Nanobody design against an Aspergillus transglycosylase SLT domain-containing protein

Target sequence: MKLSHTAILLFTIFQSSLAIPEKRADDPATIAAIKVMAHRMVKNGESYNCLAAIIDRQSGWDYEAKNPSSGAYGLFQAYPPDRMASAGGDWKTNPETQLEWGLDYIRSRHRTACAAWKTLKETGSW

Starting nanobody, numbered sequentially along the chain: QVQLVESGGGLVQAGGTLKLSCAASGSISDFFRMAWYRQAPGKQRELVASIQDDGETNYADSVKGRFTISKDNAENTLYLRMNSLKPEDTAVYYCKAATSVDDLPGYYWGQGTQVTVSS

Folding the sequences together gives this model.
Amino acid sequence: MKLSHTAILLFTIFQSSLAIPEKRADDPATIAAIKVMAHRMVKNGESYNCLAAIIDRQSGWDYEAKNPSSGAYGLFQAYPPDRMASAGGDWKTNPETQLEWGLDYIRSRHRTACAAWKTLKETGSW
Amino acid sequence: QVQLVESGGGLVQAGGTLKLSCAASGSISDFFRMAWYRQAPGKQRELVASIQDDGETNYADSVKGRFTISKDNAENTLYLRMNSLKPEDTAVYYCKAATSVDDLPGYYWGQGTQVTVSS
Repeated sequence: MKLSHTAILLFTIFQSSLAIPEKRADDPATIAAIKVMAHRMVKNGESYNCLAAIIDRQSGWDYEAKNPSSGAYGLFQAYPPDRMASAGGDWKTNPETQLEWGLDYIRSRHRTACAAWKTLKETGSW
Repeated sequence: QVQLVESGGGLVQAGGTLKLSCAASGSISDFFRMAWYRQAPGKQRELVASIQDDGETNYADSVKGRFTISKDNAENTLYLRMNSLKPEDTAVYYCKAATSVDDLPGYYWGQGTQVTVSS
């Protein structure tokens, strides 16, 4: 009885204190990792800052962010969300796939991240 | 403009080995990432393996230990060596490259090569 009580408690506490922070899309360590990933893809500092502003406004860097009304999803609030499948089938759970999709979208529609950011700032859409 | 041409697909017995090649052509100055994807009938295209310009590799869990991605900078060619092939590896295999065109990366796909693994 004492051993099983102590073992359960120690296991729970031990697992909590040794666990990597819970892997949630909105957790600061996950967001920091996505920012590093995005900067690796967009090395120019000004371009990265514009891209970062878009992502922050669209989702707050939450790659599982979902608009409950429209179903817009992920880092860029893609709509319909399954269009991200063009960058890979794992788009629901892989922020790298979402980044690749969003960068391709920006390049094709606006040519530069800063042009896309300007449009979003001025009009509310992009 | 980047153009990618896959080759080396075909029919192979389960347990066999196959090596895919992806030749890059056109005015290619730099790739920061290349990858192999595959698409089985009725499924979405999935990442198989990737290699970055610093040599760091990544693999889907389903192929770890069996597949090896590599590239030859002198030949401007990406490879996928597939060992211990299984029927579930049957798919069209696509090469993908990411290059800098302006401030943002350009993403390019090959036309694909069929791999069929018979039991």

All structures and binding effects here are computed rather than measured, and they may be mistaken.

Step 1. Leu104→Gln replaces a residue in the binder's CDR3 that rests against the target's Arg107. The predicted effect is positive, and this variant becomes the template, the design on which further substitutions are made. Gln104 only grazes Arg107, and the binder shifts. Its framework Tyr37 now lies against the target's Gly88 and Asp90 and hydrogen-bonds to the latter, while its Asp53 and Glu56 lose their salt bridges to the target's Lys43 and Arg40, respectively. The benefit may come from this repositioning more than from the glutamine's own contact.

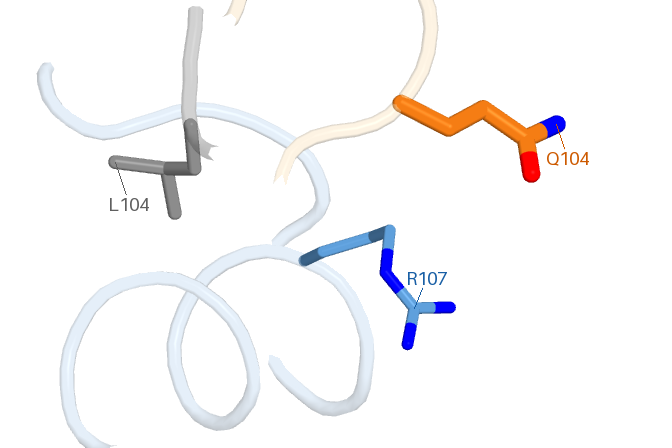
Leu104→Gln beside the target's Arg107, with the old binder laid onto the new pose and the old side chain in gray, the new one in orange and the target in blue. The close-ups each come from a single predicted structure, whose polar contacts are dashed; the text goes by what most predictions agree on, which may be fewer bonds.

Step 2. Ser50→Tyr in CDR2 is paired with Gly106→Ser in CDR3. Ser50 has no consistent contact with the target, and Gly106 just brushes the target's Asp104. Predicted binding is much weaker, so the template is unchanged. The variant has no reliable placement on the target. Tyrosine may crowd its neighbours, or CDR3 may need the flexibility of glycine, but the pair cannot be separated.

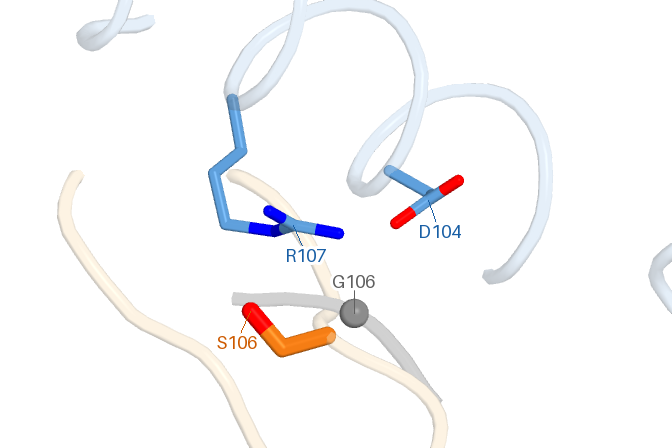
Gly106→Ser, overlaid on the template's pose, near the target's Asp104 and Arg107.

Step 3. Phe32→Ser and Asp54→Val change CDR1 and CDR2 together. Phe32 sits against the target's Met37 and Met41, while Asp54 lies along the target's Arg40 and forms a salt bridge with it. The result is a large predicted loss, and neither substitution is kept. No convincing complex emerges. Serine cannot cover the methionines as an aromatic ring does, and valine cannot pair with arginine, so either could be responsible.

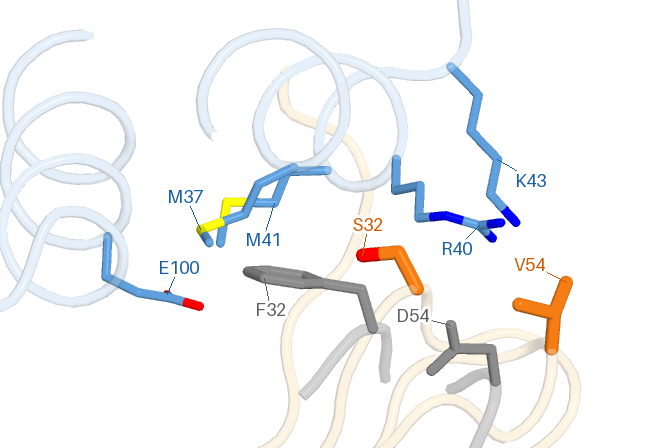
Phe32→Ser and Asp54→Val with the target's Met37, Arg40, Met41, Lys43 and Glu100.

Step 4. Pro105→Leu and Tyr107→Trp both fall in CDR3. Pro105 touches the target's Arg107 and hydrogen-bonds to it through the backbone. The binder's Tyr107 hydrogen-bonds to the target's Ser86 and nestles among that residue, Ala87, Glu100 and Asp104. This variant ranks far lower and is set aside. Its position on the target is uncertain. Tryptophan is bulkier than tyrosine and lacks the hydroxyl, which may spoil a close fit, though leucine could also disturb the loop.

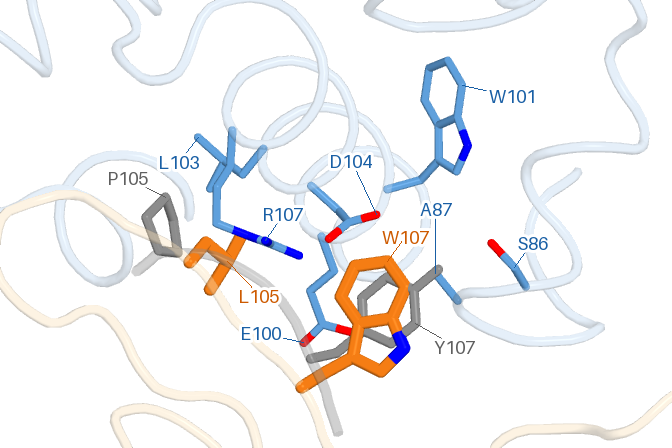
Pro105→Leu and Tyr107→Trp among target residues including Ser86, Ala87, Glu100, Asp104 and Arg107.

Step 5. Phe32→Tyr adds a hydroxyl to the CDR1 ring that meets the target's Met37 and Met41. Predicted binding is essentially unchanged, and the template retains phenylalanine. Tyr32 keeps the Met41 contact, leaves Met37, and both touches and hydrogen-bonds to the target's Glu100. This looks like an even trade, suggesting that either ring serves here.

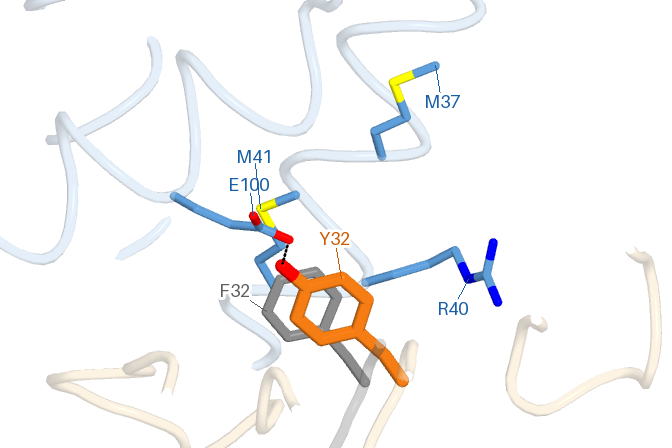
Phe32→Tyr with the target's Met37, Arg40, Met41 and Glu100.

Step 6. Asp54→Asn alters only the CDR2 residue that is salt-bridged to the target's Arg40. The variant is predicted to bind far more weakly and is dropped. It finds no dependable binding position. Asparagine has nearly the shape of aspartate without the charge, so the charge probably matters in this template. The same loss of charge could be enough to explain step 3.

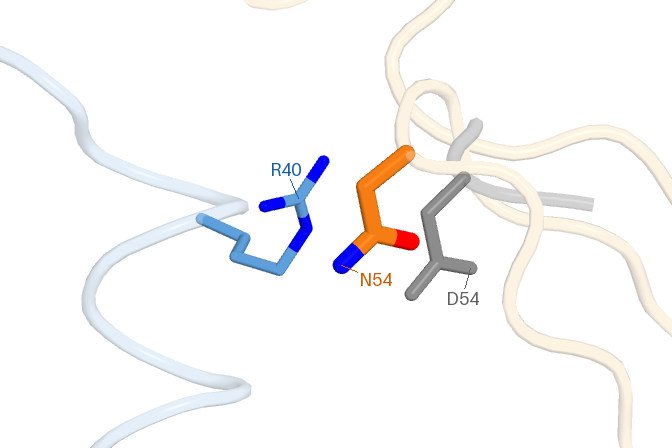
Asp54→Asn beside the target's Arg40.

Step 7. Tyr107→Lys puts a flexible, positively charged side chain in place of the CDR3 ring that contacts the target's Ser86, Ala87, Glu100 and Asp104. The predicted effect is strongly negative, and tyrosine stays. The model cannot place this variant with confidence. Although lysine could in principle pair with the two acidic residues, the site appears to depend on tyrosine's flat surface, its hydrogen bond to Ser86, or both.

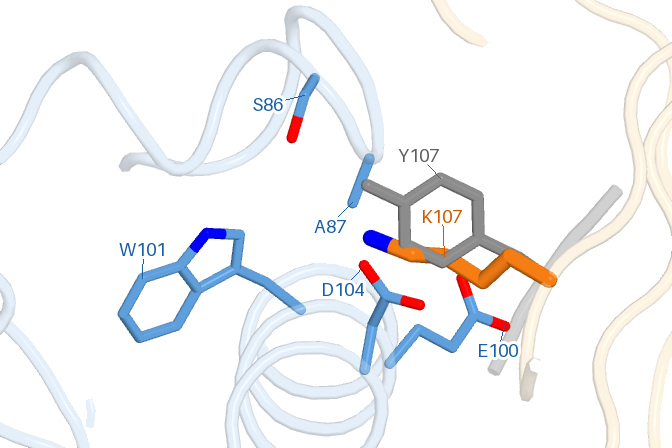
Tyr107→Lys, overlaid on the template's pose, with the target's Ser86, Ala87, Glu100, Trp101 and Asp104.

Step 8. Ala98→Val enlarges a small CDR3 residue that lies against the target's Glu100. This brings a predicted gain, and Val98 joins the template. Valine meets the same glutamate, while the binder's Pro105 no longer rests on the target's Arg107. The extra methyl groups may fit more snugly along the nonpolar stem of Glu100 or steady the loop, although no new contact accounts for the gain.

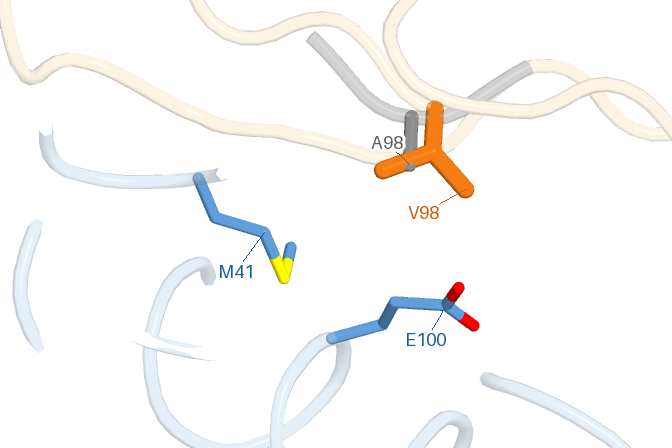
Ala98→Val with the target's Met41 and Glu100.

Step 9. Gln52→Tyr in CDR2 comes with Gly106→Asp in CDR3. Gln52 hydrogen-bonds to the target's Arg40, and Gly106 makes only glancing contact with the target's Asp104 and Arg107. Predicted binding is far weaker, and the template stands. No well-defined complex is found. The ring may not fit where glutamine did, and the new aspartate may be repelled by Asp104. Both variants that replace Gly106 fare badly, which hints at a need for glycine, but each carries a second substitution.

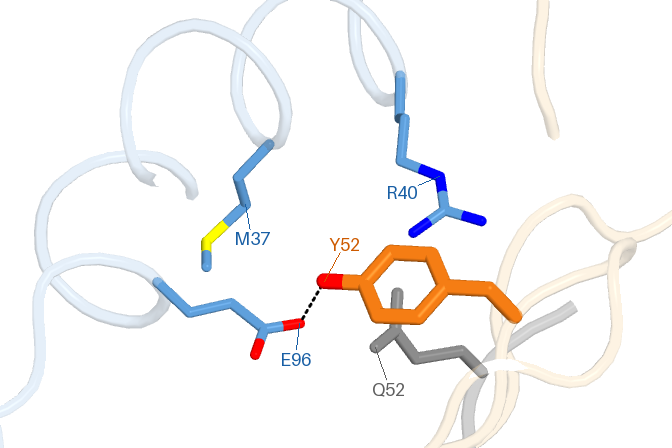
Gln52→Tyr near the target's Met37, Arg40 and Glu96.

Step 10. Asp30→Ser and Glu56→Ser remove negative charges from CDR1 and CDR2, at positions with no lasting target contact in the template. The variant ranks higher, and both substitutions are carried forward. Neither serine makes a steady contact either. Elsewhere, the binder's Leu47 settles against the target's Asp90 and its Gln52 hydrogen-bonds to the target's Glu96, while its Asp53 loses a salt bridge to the target's Arg40. A less negative binder may suit a surface bearing Asp90, Glu96, Glu100 and Asp104, but any such effect is indirect and cannot be assigned to one serine.

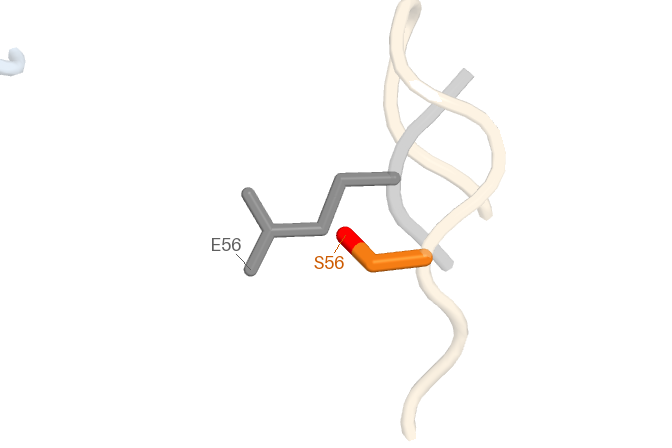
Glu56→Ser, with no target residue close enough to be drawn.

Step 11. Lys96→Ser and Ser100→Ile are made together in CDR3. Lys96 forms a salt bridge with the target's Glu100 and a hydrogen bond to the backbone of its Ala87, whereas Ser100 scarcely reaches the target's Met41. There is no clear predicted gain or loss, so the template remains as it is. The binder adopts a different pose, in which Ser96 has no stable contact and Ile100 leans on the target's Ser108. The isoleucine or the new pose may offset the missing lysine contacts, so this does not show that Lys96 is dispensable in the template's pose.

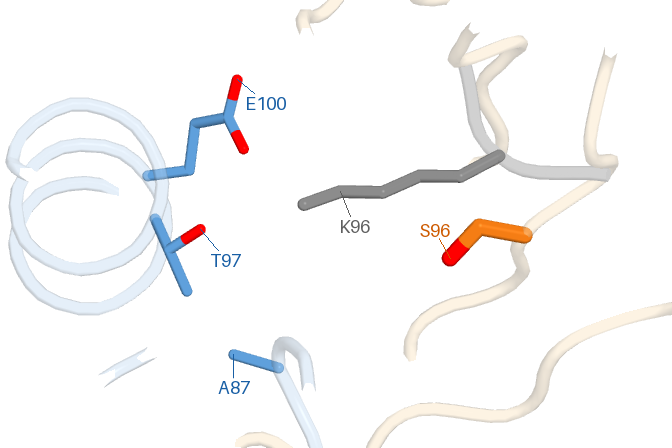
Lys96→Ser with the target's Ala87, Thr97 and Glu100.

Step 12. Tyr107→Asn gives the binder a short polar side chain where the CDR3 ring touches the target's Ser86, Ala87, Glu100 and Asp104. A large predicted loss follows, and the substitution is discarded. The binding position is left unresolved. Asparagine can form hydrogen bonds, but it probably lacks the reach and surface to fill this site. Together with the lysine result, this suggests that polarity alone does not replace tyrosine.

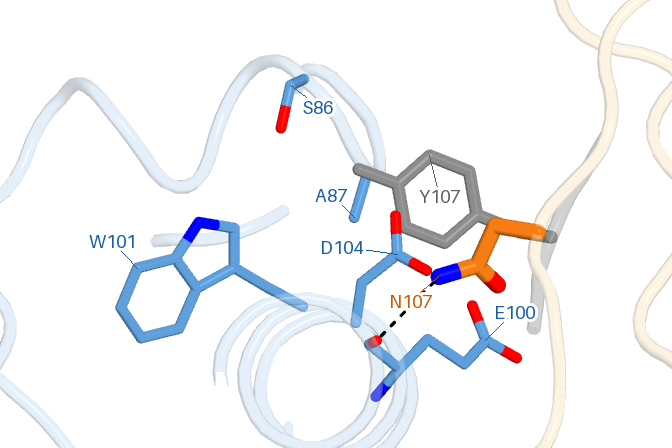
Tyr107→Asn with the target's Ser86, Ala87, Glu100, Trp101 and Asp104.

Step 13. Ser100→Ile is now combined with Pro105→Ile, also in CDR3. Ser100 is in slight contact with the target's Met41, and Pro105 rests on the target's Met41 and Leu103. The pair is predicted to bind more tightly and enters the template. Ile100 covers Met41, while Ile105 lies across the target's Glu100, Leu103 and Asp104 and makes a backbone hydrogen bond to its Arg107. The binder's Asp53 regains its salt bridge to the target's Arg40, its Asp103 hydrogen-bonds to the backbone of the target's Lys43 and Asn44, and its Trp109 loses contact with the target's Ala87. Better coverage of the nonpolar patch around Met41 and Leu103 is a plausible cause, though neither isoleucine is tested alone.

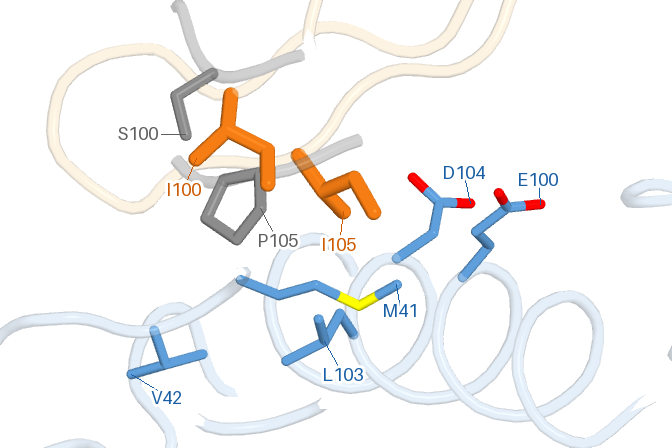
Ser100→Ile and Pro105→Ile with the target's Met41, Val42, Glu100, Leu103 and Asp104.

Step 14. Arg33→Ile changes a CDR1 residue that lies against the target's Glu96 and forms salt bridges with both Glu96 and Glu100. The predicted effect is sharply negative, so the template keeps arginine. No trustworthy pose is obtained. A hydrocarbon side chain cannot pair with either glutamate, and the loss of those pairings is the likely cause.

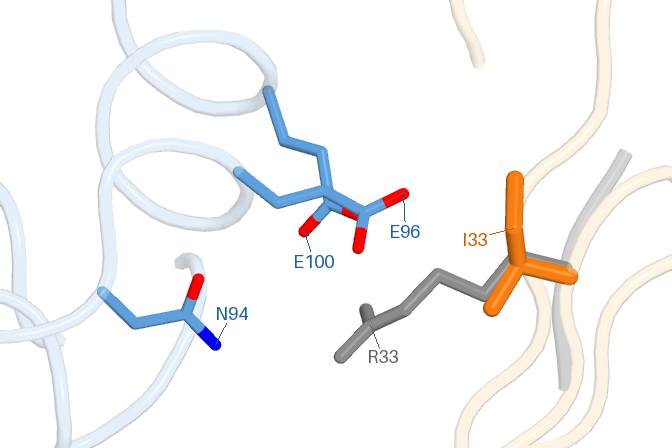
Arg33→Ile, overlaid on the template's pose, with the target's Asn94, Glu96 and Glu100.

Step 15. Arg33→Val places a smaller branched residue at the same CDR1 position, opposite the target's Glu96 and Glu100. It ranks far below the template and is not retained. The complex is again poorly defined. Since less bulk does not help, the trouble is more likely missing charge and reach than crowding.

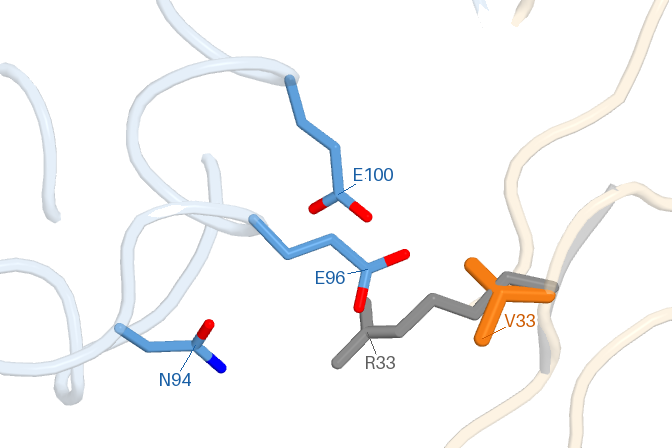
Arg33→Val, overlaid on the template's pose, facing the target's Asn94, Glu96 and Glu100.

Step 16. Arg33→Trp in CDR1 accompanies Ile105→Leu in CDR3. Arg33 bridges the target's Glu96 and Glu100, and Ile105 contacts the target's Glu100, Leu103, Asp104 and Arg107. Predicted binding is much weaker, and both original residues stay. The variant has no secure placement. Tryptophan is large but uncharged, and losing arginine could explain the whole result, so little can be concluded about Leu105.

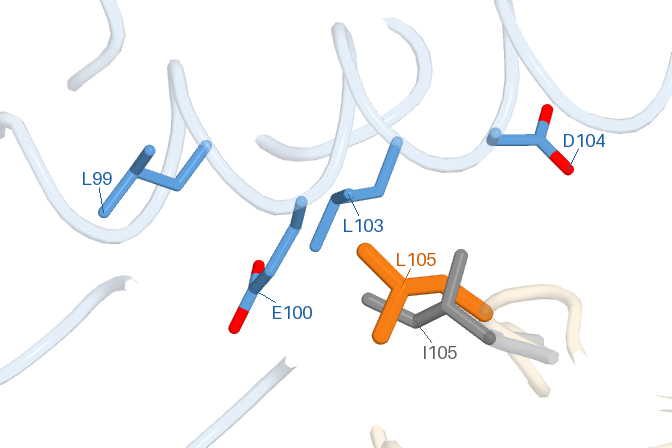
Ile105→Leu, overlaid on the template's pose, with the target's Leu99, Glu100, Leu103 and Asp104.

Step 17. Phe32→Ile and Arg33→Thr replace neighbours in CDR1. Phe32 now rests on the target's Arg40 and Met41, and Arg33 pairs with the target's Glu96 and Glu100. The outcome is a heavy predicted loss, leaving the template unchanged. No credible pose appears. Threonine is polar but short and neutral, so the absent salt bridges are again a likely explanation, and the removal of the ring may add to it.

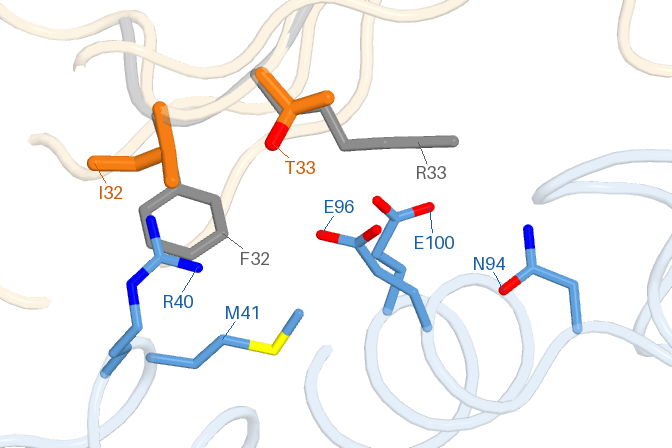
Phe32→Ile and Arg33→Thr, overlaid on the template's pose, with the target's Arg40, Met41, Asn94, Glu96 and Glu100.

The best design is the template from step 13, carrying Asp30→Ser, Glu56→Ser, Ala98→Val, Ser100→Ile, Leu104→Gln and Pro105→Ile. It ranks far higher than the starting nanobody, and its interface is modelled with confidence.

Final sequence: QVQLVESGGGLVQAGGTLKLSCAASGSISSFFRMAWYRQAPGKQRELVASIQDDGSTNYADSVKGRFTISKDNAENTLYLRMNSLKPEDTAVYYCKAVTIVDDQIGYYWGQGTQVTVSS

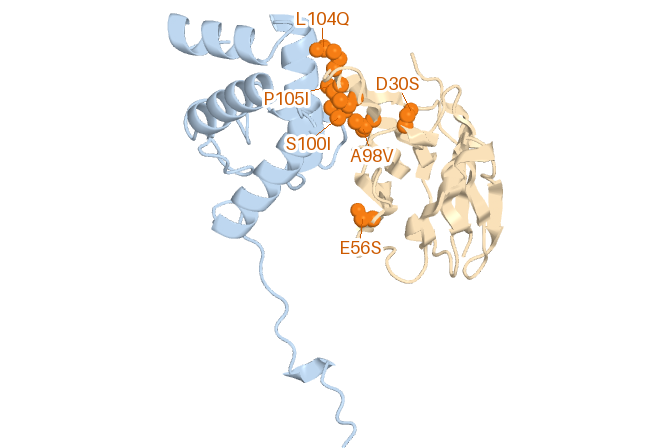
The whole final complex, with the target in pale blue, the binder in pale orange and the side chains that differ from the start as orange spheres.

The predictions favor a binder that meets the target's Glu96 and Glu100 with positive charge and covers the nearby nonpolar surface. The binder's Arg33 pairs with both glutamates, supported by Gln52 at Glu96 and Lys96 at Glu100. Its Tyr107 supplies a ring and a hydroxyl at the target's Ser86 site. For the surface around the target's Met41, Glu100 and Leu103, the favored binder side chains are phenylalanine or tyrosine at 32, valine at 98, and the isoleucine pair at 100 and 105.

At the edges, the predictions favor acidic CDR2 residues near the target's Arg40. The binder's Asp53 makes that salt bridge in the final model, while the evidence for Asp54 comes from an earlier template. Gln104 is preferred to leucine beside the target's Arg107, and the binder's framework Tyr37, Arg45 and Trp109 hold the target's stretch from Ser86 to Asp90. Serines at binder positions 30 and 56 are favored as a pair over acids without steady partners.

The clearest changes to avoid, on these predictions, are an uncharged residue in place of the binder's Arg33, lysine or asparagine in place of its Tyr107, and loss of the charge on its Asp54. Replacing Gly106, removing the ring at 32, or adding tyrosine at 50 or 52 also looks risky, although each is seen only alongside another substitution.